Side-chain recognition between a minibinder and a Chloroflexota phosphoribosyltransferase domain-containing protein

The target, a phosphoribosyltransferase domain-containing protein from Chloroflexota, is represented by this sequence: MRREILTWNDVDQLIDHLIPQFEVEFDALVLITHGGLIPGGMLAEALKVNDIFIAAVDFPNELEAEKQRERARLLAWPKFLQFPDESLLRGRRILVVDDVWGSGRTMTAVKNRVTASGGIAYTCVLHFNPYRSLFGTLRPDYYAAITDAYIVYPWEIKRGPEAVLLRDF

The starting binder has 71 residues: GKKNFTEEEKERILSEFMGDLSDANPKSEEEIDEIVKDLDAVRDKIQEKDKKFRRYLVKGYRKVLNAMLRQ

The two are predicted to dock like this:
């Protein structure tokens, strides 16, 4: 699969592209770890949203779960390692933020849990990959770009010996 | 002088700093203040005039760190 390496200016442009799309005011954000943390923070500041919550989801044994999903309803269920109390979400408009909708299963799991908590969920990513999505015609409510590539965001680039540069300032 | 970073150097410096922050688990408001102060210093050194979108980065990440501390 092709890799696409992004700069910070690319990220700024993606955020700038998202901001005018939002038609509603959100009461809170739910950020999916870890990919949603940096773009979610930028969006929270841009949208002036102060209530921020963290969701962490684990899908054990992805390959076996996919095989079993084809043959039975008992599939790999998401484990929520972290999620806000439902009382913080009930009756509120919640923007759920991640970096990429690849398979879509993490975003869909978090959206469903927000809805089960009584919140009104809206989904947002920087990149949507419809070629990897497991959910047919479903797509995020908001996305900045469509991709068929593996995206490498600037905060994911491996560190080198240049860590000393920060101390030489 | 030393303040003339190439665009590639600016990207690398900020990416390395933010890579460390993506794994942050602050235990106090003092730790958050120090993280944000260091991020401000990095931004000021490399992008002193490119301000609108990267301003969201600093202030937004402070909001995230506070959320992690409270939750």
């Amino acid at each position: 699969m092709r890799r696409e390496i992004l700069t910070w200016n690319d990220v700024d442009q993606l955020i700038d592209h998202l901001i005018p799309q939002f038609e509603v005011e959100f009461d809170a954000l739910v950020l999916i770890t870890h990919g949603g943390l940096i773009p979610g923070g930028m969006l929270a500041e841009a949208l002036k949203v102060n209530d921020i919550f963290i969701a962490a989801v684990d899908f054990p044994n992805e390959l076996e779960a996919e095989k079993q999903r084809e043959r039975a309803r008992l599939l790999a269920w998401p484990k929520f390692l972290q999620f806000p109390d439902e009382s913080l979400l009930r009756g509120r408009r919640i923007l759920v933020v991640d970096d990429v909708w690849g398979s879509g299963r993490t975003m869909t799991a978090v959206k469903n849990r927000v809805t089960a908590s009584g919140g009104i969920a809206y989904t947002c990513v920087l990149h949507f990959n419809p070629y990897r999505s497991l959910f047919g015609t479903l797509r995020p409510d908001y996305y900045a770009a469509i991709t068929d590539a593996y995206i490498v965001y600037p905060w994911e680039i491996k560190r080198g010996p240049e860590a000393v540069l920060l101390r030489d300032f | 002088g030393k303040k003339n970073f190439t665009e590639e150097e600016k990207e690398r410096i900020l990416s390395e700093f933010m890579g460390d922050l993506s794994d942050a688990n602050p235990k106090s408001e003092e730790e958050i203040d120090e993280i944000v102060k260091d991020l401000d210093a990095v931004r000021d050194k490399i992008q002193e005039k490119d301000k609108k979108f990267r301003r969201y980065l600093v202030k937004g990440y402070r909001k995230v760190l506070n959320a992690m501390l409270r939750q």

The site centers on a hydrophobic patch of target W8, L37, I38 and M42, bordered by acidic D12 and E45 and a strand bearing I52 and I54. The binder's first helix meets target W8 and the C-terminal region, while its third runs from target D12 to the strand.

All structures and binding effects described here are computed, not measured. Each candidate is compared with the template, the best design so far, which changes only where stated. Residues belong to the binder unless marked as the target's.

The K45A candidate's predicted grip on the target is no tighter or looser than before. In the second helix, lysine rests against target F169 and hydrogen-bonds to its backbone. Alanine gives up both interactions, which therefore seem dispensable.

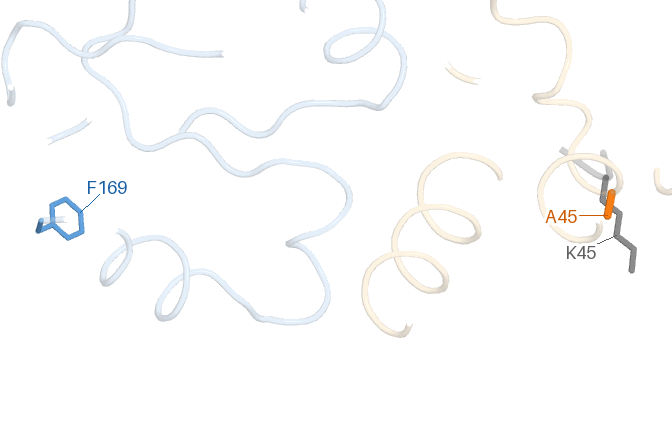
K45A beside target F169, with the old side chain gray, the new one orange and the target's residues blue. The close-ups each come from a single predicted structure, whose polar contacts are dashed; a bond that most other predictions lack is treated as absent in the text.

The modelled interface after G19I/D20Y is plausibly far less stable. In the first helix, G19 only grazes target W155, whereas isoleucine meets target K158; position 20 has no lasting partner either way. The binder shifts, and E11 and S15 lose their hydrogen bonds with target W8. New contacts elsewhere apparently fail to compensate, though neither mutation can be blamed alone.

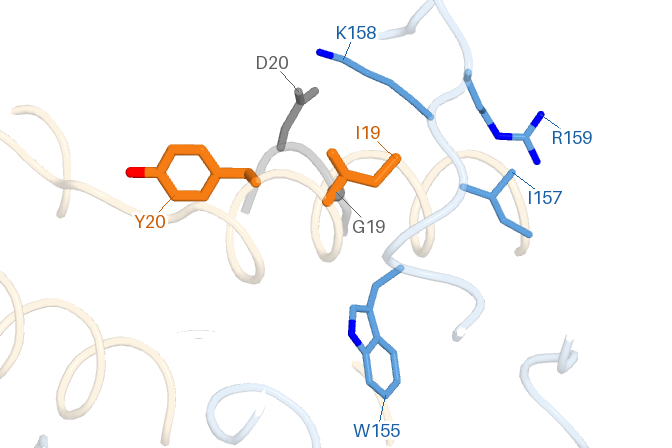
G19I/D20Y with target W155, I157, K158 and R159.

As a result of E16P, predicted affinity decreases. Glutamate lies against target R159 and E162 and hydrogen-bonds to the target G160 backbone. Proline keeps none of this, and the salt bridge from R12 to target E162 also goes. Lacking an amide hydrogen, proline may disturb the first helix as well.

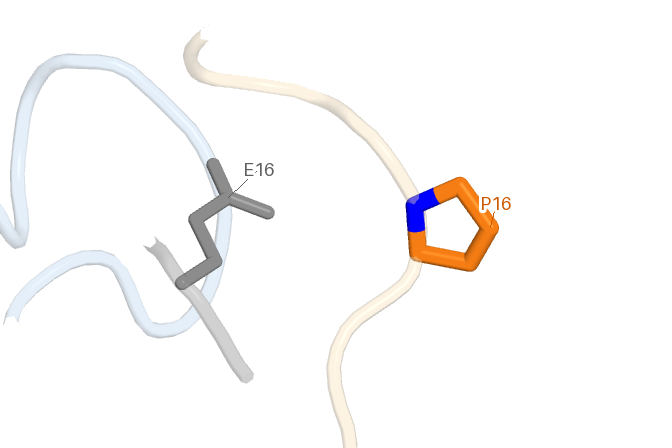
E16P, with the old binder laid onto the new pose.

Swapped into the template, Q71R is expected to impair binding. The terminal glutamine touches target I54 and Q82 and hydrogen-bonds to the former's backbone. Arginine merely brushes target Q82, suggesting that the shorter amide suits this strand better.

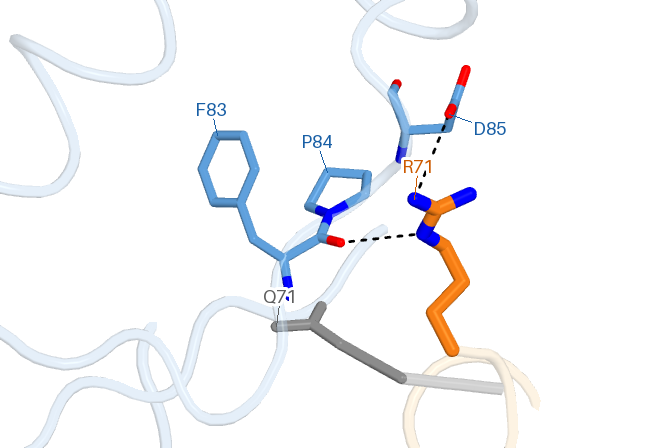
Q71R near target F83, P84 and D85, with the old binder laid onto the new pose.

For L14V, the computed binding verdict is unfavorable. Both side chains contact target W8 from the first helix, so no lost partner explains it. Shorter, beta-branched valine may cover the indole less well, and it generally favors helices less than leucine does.

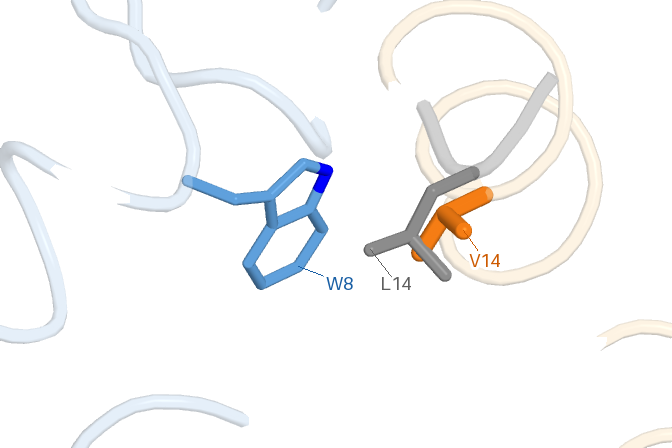
L14V beside target W8.

The G60K/Y61P candidate is predicted to be a far weaker binder than the template. In the third helix, G60 sits lightly against target G41, M42 and E45, and Y61 covers target I38. No reliable pose emerges for the candidate, so crowding by lysine and helix disruption by proline remain conjectures.

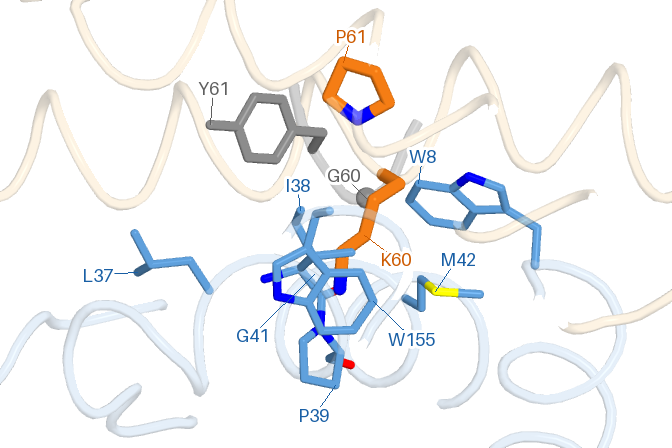
G60K/Y61P laid onto the earlier pose, near target W8, I38, G41 and M42.

The E16S/G60Y candidate's modelled grip is looser than before. Serine retains only a glancing contact with target R159. Tyrosine reaches target G41 and I52, but E11, S15 and Y56 lose some packing. A ring in glycine's place may wedge the surfaces apart, although its effect is not isolated.

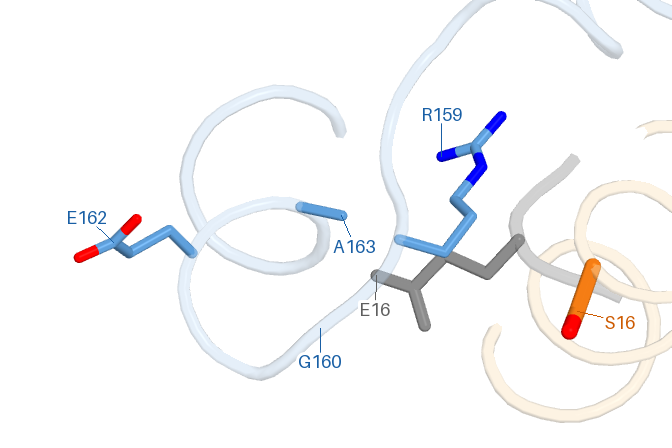
E16S with target R159, G160, E162 and A163.

After D20F, the computed interface is plausibly as stable as before. Aspartate has no persistent partner, while phenylalanine leans on target R159, apparently to little benefit.

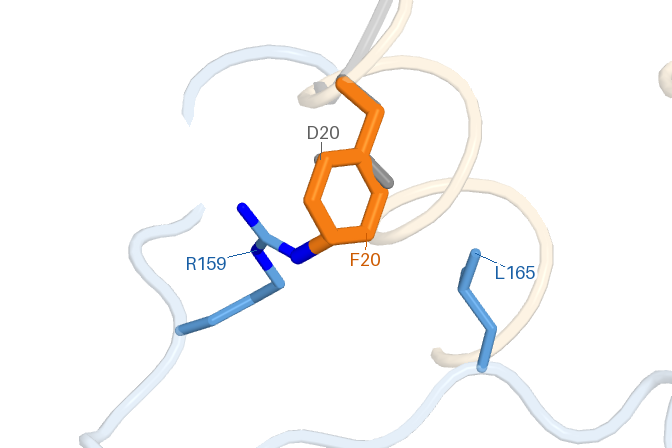
D20F with target R159 and L165.

With R12K/L14V, expected affinity decreases. Lysine keeps the charge but loses arginine's packing and salt bridge with target E162, while valine still meets target W8. Since L14V is unfavorable alone, the cost of R12K is uncertain.

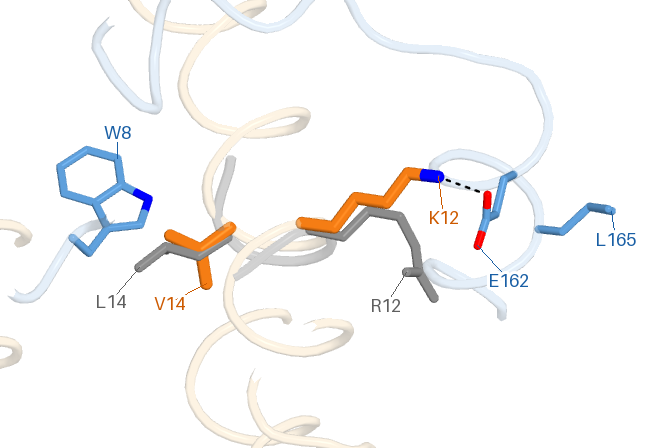
R12K/L14V with target W8, E162 and L165.

Introduced into the template, K45Q/L57V impairs predicted binding. Glutamine releases target F169, and valine in the third helix keeps leucine's contact with target M42 but not W8. First-helix contacts with target E162 and L166 also lapse. The tolerance of K45A points toward valine as the likelier cause.

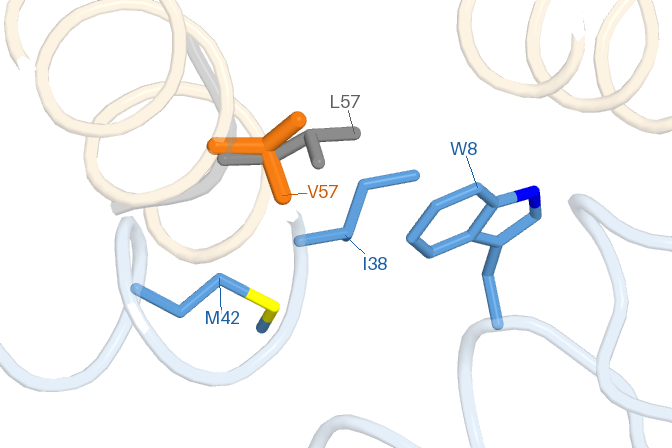
L57V with target W8, I38 and M42.

For D20T/D40E, the predicted verdict is strongly favorable, and this candidate becomes the template. Neither position, in the first and second helices respectively, holds a target contact before or after. Elsewhere, Y56 gains packing against target I15 and I19, while K63 loses its hydrogen bond to the target A44 backbone. Better seating of the tyrosine may contribute, but the contacts do not show how either mutation acts.

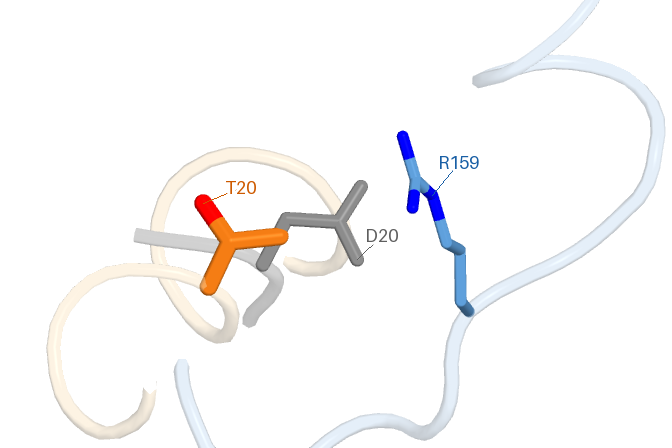
D20T near target R159.

The I13M/I35M candidate is computed to be a stronger binder than the template, and replaces it. I13 in the first helix touches target E162 and L166, whereas methionine has no settled partner. Position 35, in the second helix, stays out of contact. The contacts leave this gain unexplained.

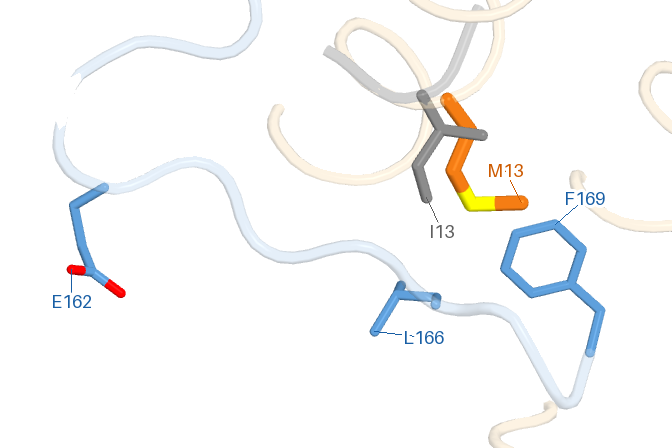
I13M with target E162, L166 and F169.

The R43L candidate's predicted grip is tighter than before, and the mutation is carried forward. Neither side chain engages the target from this second-helix position, yet the interface rearranges. K52 gains salt bridges to target D12 and D16, while R54 loses its bridge to target D12 and acidic D50 moves near that same carboxylate. Y56 leaves target E45, and L57 leaves target W8. The benefit seems indirect, perhaps through repositioning of the third helix.

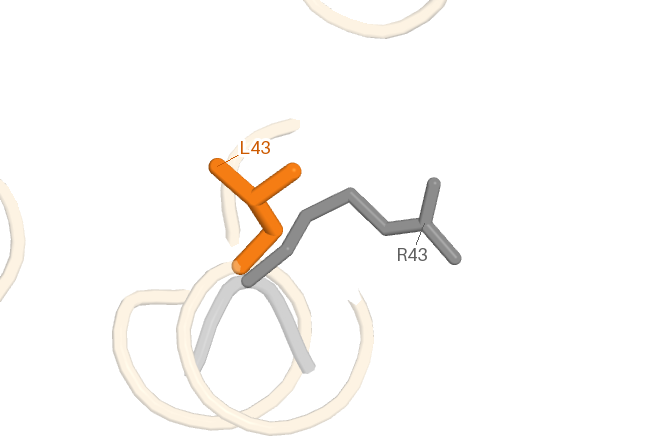
R43L in the binder.

The modelled interface after R55N is plausibly as stable as before. In the third helix, arginine forms a salt bridge with target E45 but lies near the like charge of target K48. Asparagine hydrogen-bonds to target E45 instead, so lost attraction and relieved repulsion may cancel.

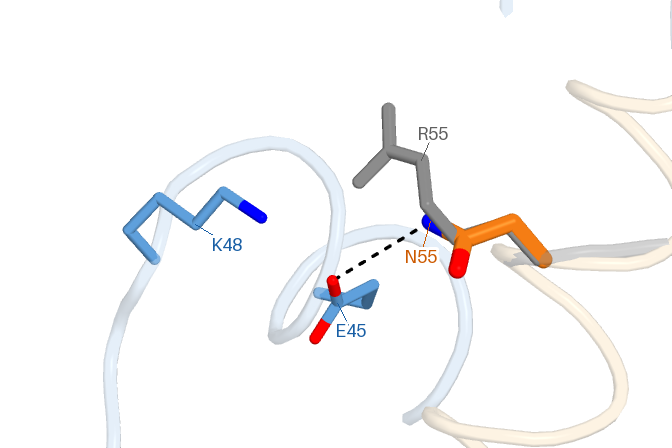
R55N with target E45 and K48.

Following K2R/F53Y, computed affinity holds. Position 2, in the opening loop, remains unengaged. In the third helix, tyrosine preserves phenylalanine's contacts with target D12 and M42 but not W8, which L57 touches again, perhaps in compensation. S15 loses packing against target P154, and K52 its bridge to target D12, without evident net cost.

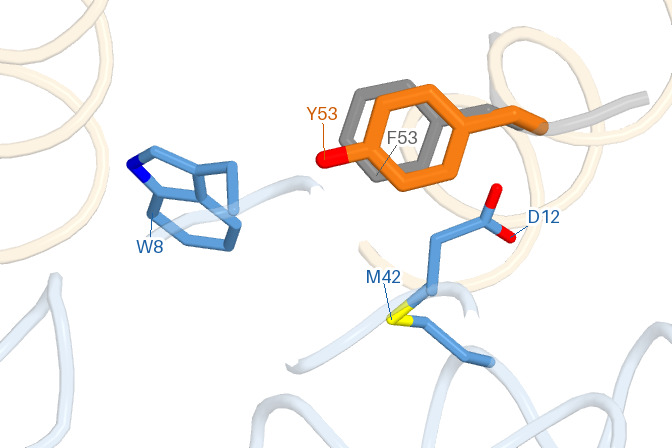
F53Y with target W8, D12 and M42.

Placed in the template, G19E does not appreciably alter predicted binding. Where glycine skims target W155, glutamate lies against target W155 and K158 and hydrogen-bonds to the latter's backbone. The cost of ordering and desolvating a charged side chain may offset these additions.

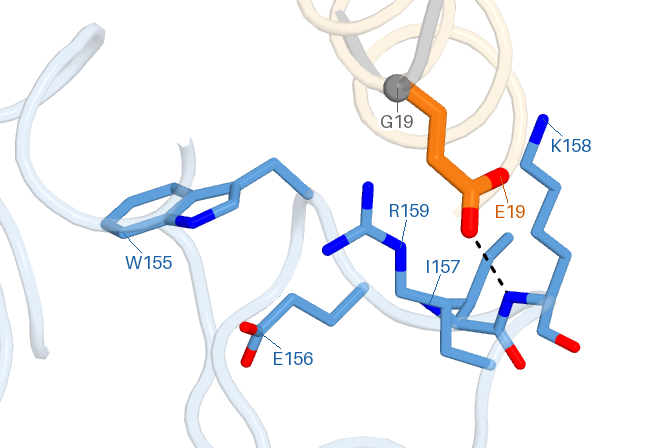
G19E beside target residues W155 through R159.

For G60H/A67V, the modelled binding verdict is strongly unfavorable. In the template, G60 faces target G41, and A67 fits against target I52 and I54. The candidate cannot be placed with confidence. Either larger side chain could obstruct the third helix's close approach.

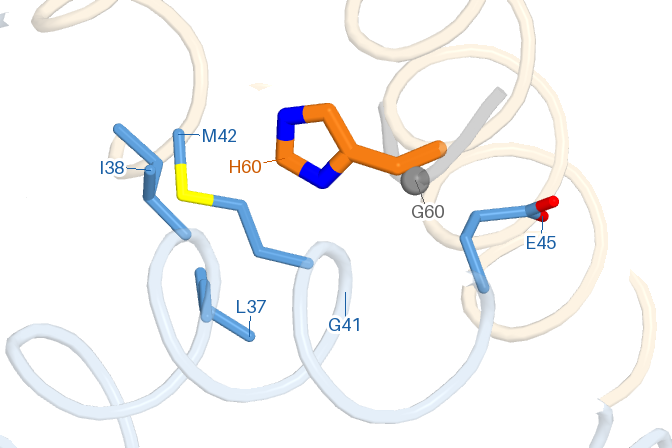
G60H with target L37, I38, G41, M42 and E45.

The R55E/Y56R candidate is expected to bind about as well as the template. Glutamate turns the salt bridge with target E45 into a like-charge pairing. Arginine keeps tyrosine's contacts with target I15 and M42, loses target I19 and A46, and bridges to target D12 and D16. These new ion pairs may balance the losses.

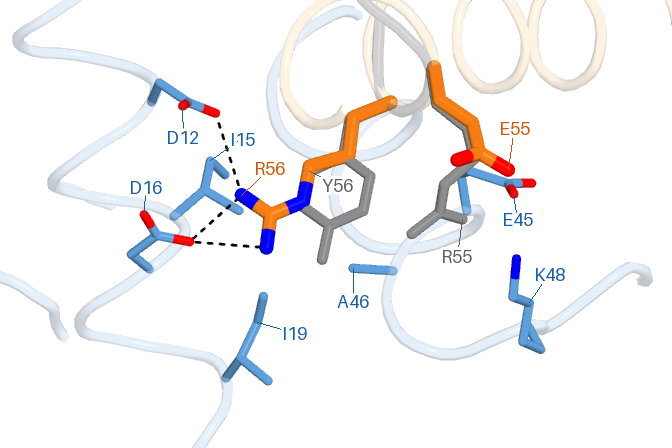
R55E/Y56R with target D12, I15, D16, I19 and E45.

The E16Q/K63G candidate's computed grip is no tighter or looser than before. Glutamine drops the contact with target R159. Glycine only grazes target I52, surrendering lysine's packing, its salt bridge to target E45 and its hydrogen bonds to target V49 and N50. Y56 regains target E45 and L57 regains target W8, which may compensate, or the polar network may simply contribute little.

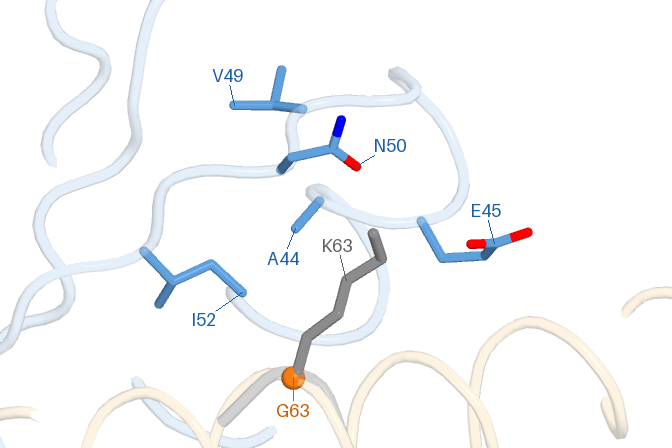
K63G with target A44, E45, V49, N50 and I52.

The best design overall carries I13M/D20T/I35M/D40E/R43L, has a confidently modelled interface and is predicted to bind far better than the start: GKKNFTEEEKERMLSEFMGTLSDANPKSEEEIDEMVKDLEAVLDKIQEKDKKFRRYLVKGYRKVLNAMLRQ

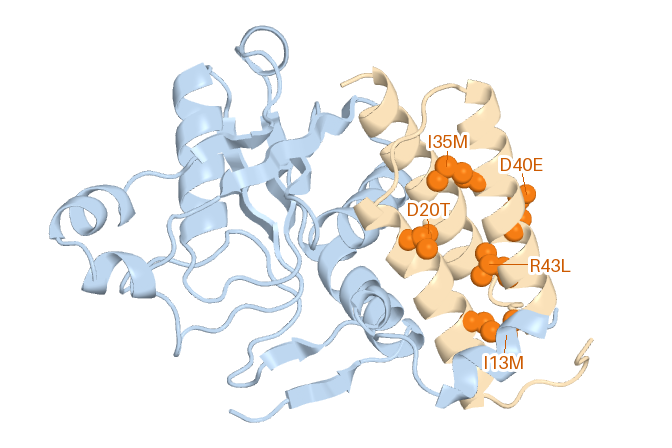
The whole final complex, with the target pale blue, the binder pale orange and side chains that differ from the start as orange spheres.

The predictions favor a binder that covers the target's hydrophobic patch with two helices. On the first, leucine is preferred to valine at 14 and joins M18 against target W8, with E11 and S15 supplying hydrogen bonds. On the third, F53, Y56 and L57 cover target M42, V64 meets target L37, and small A67 fits against the strand, where glutamine is preferred to arginine at 71. A positive side chain, K52 in the best design, complements target D12 and D16. Away from direct contact, the predictions favor T20 with E40, M13 with M35, and L43.

They argue against proline in the contact helices and against bulk at 60, although every replacement of that glycine comes with a second mutation. Valine at 57 and the I19/Y20 pairing also warrant caution. Extra contacts with target K158 or R159 bring no clear predicted gain, and appear to matter less than keeping both helices well seated on the central patch.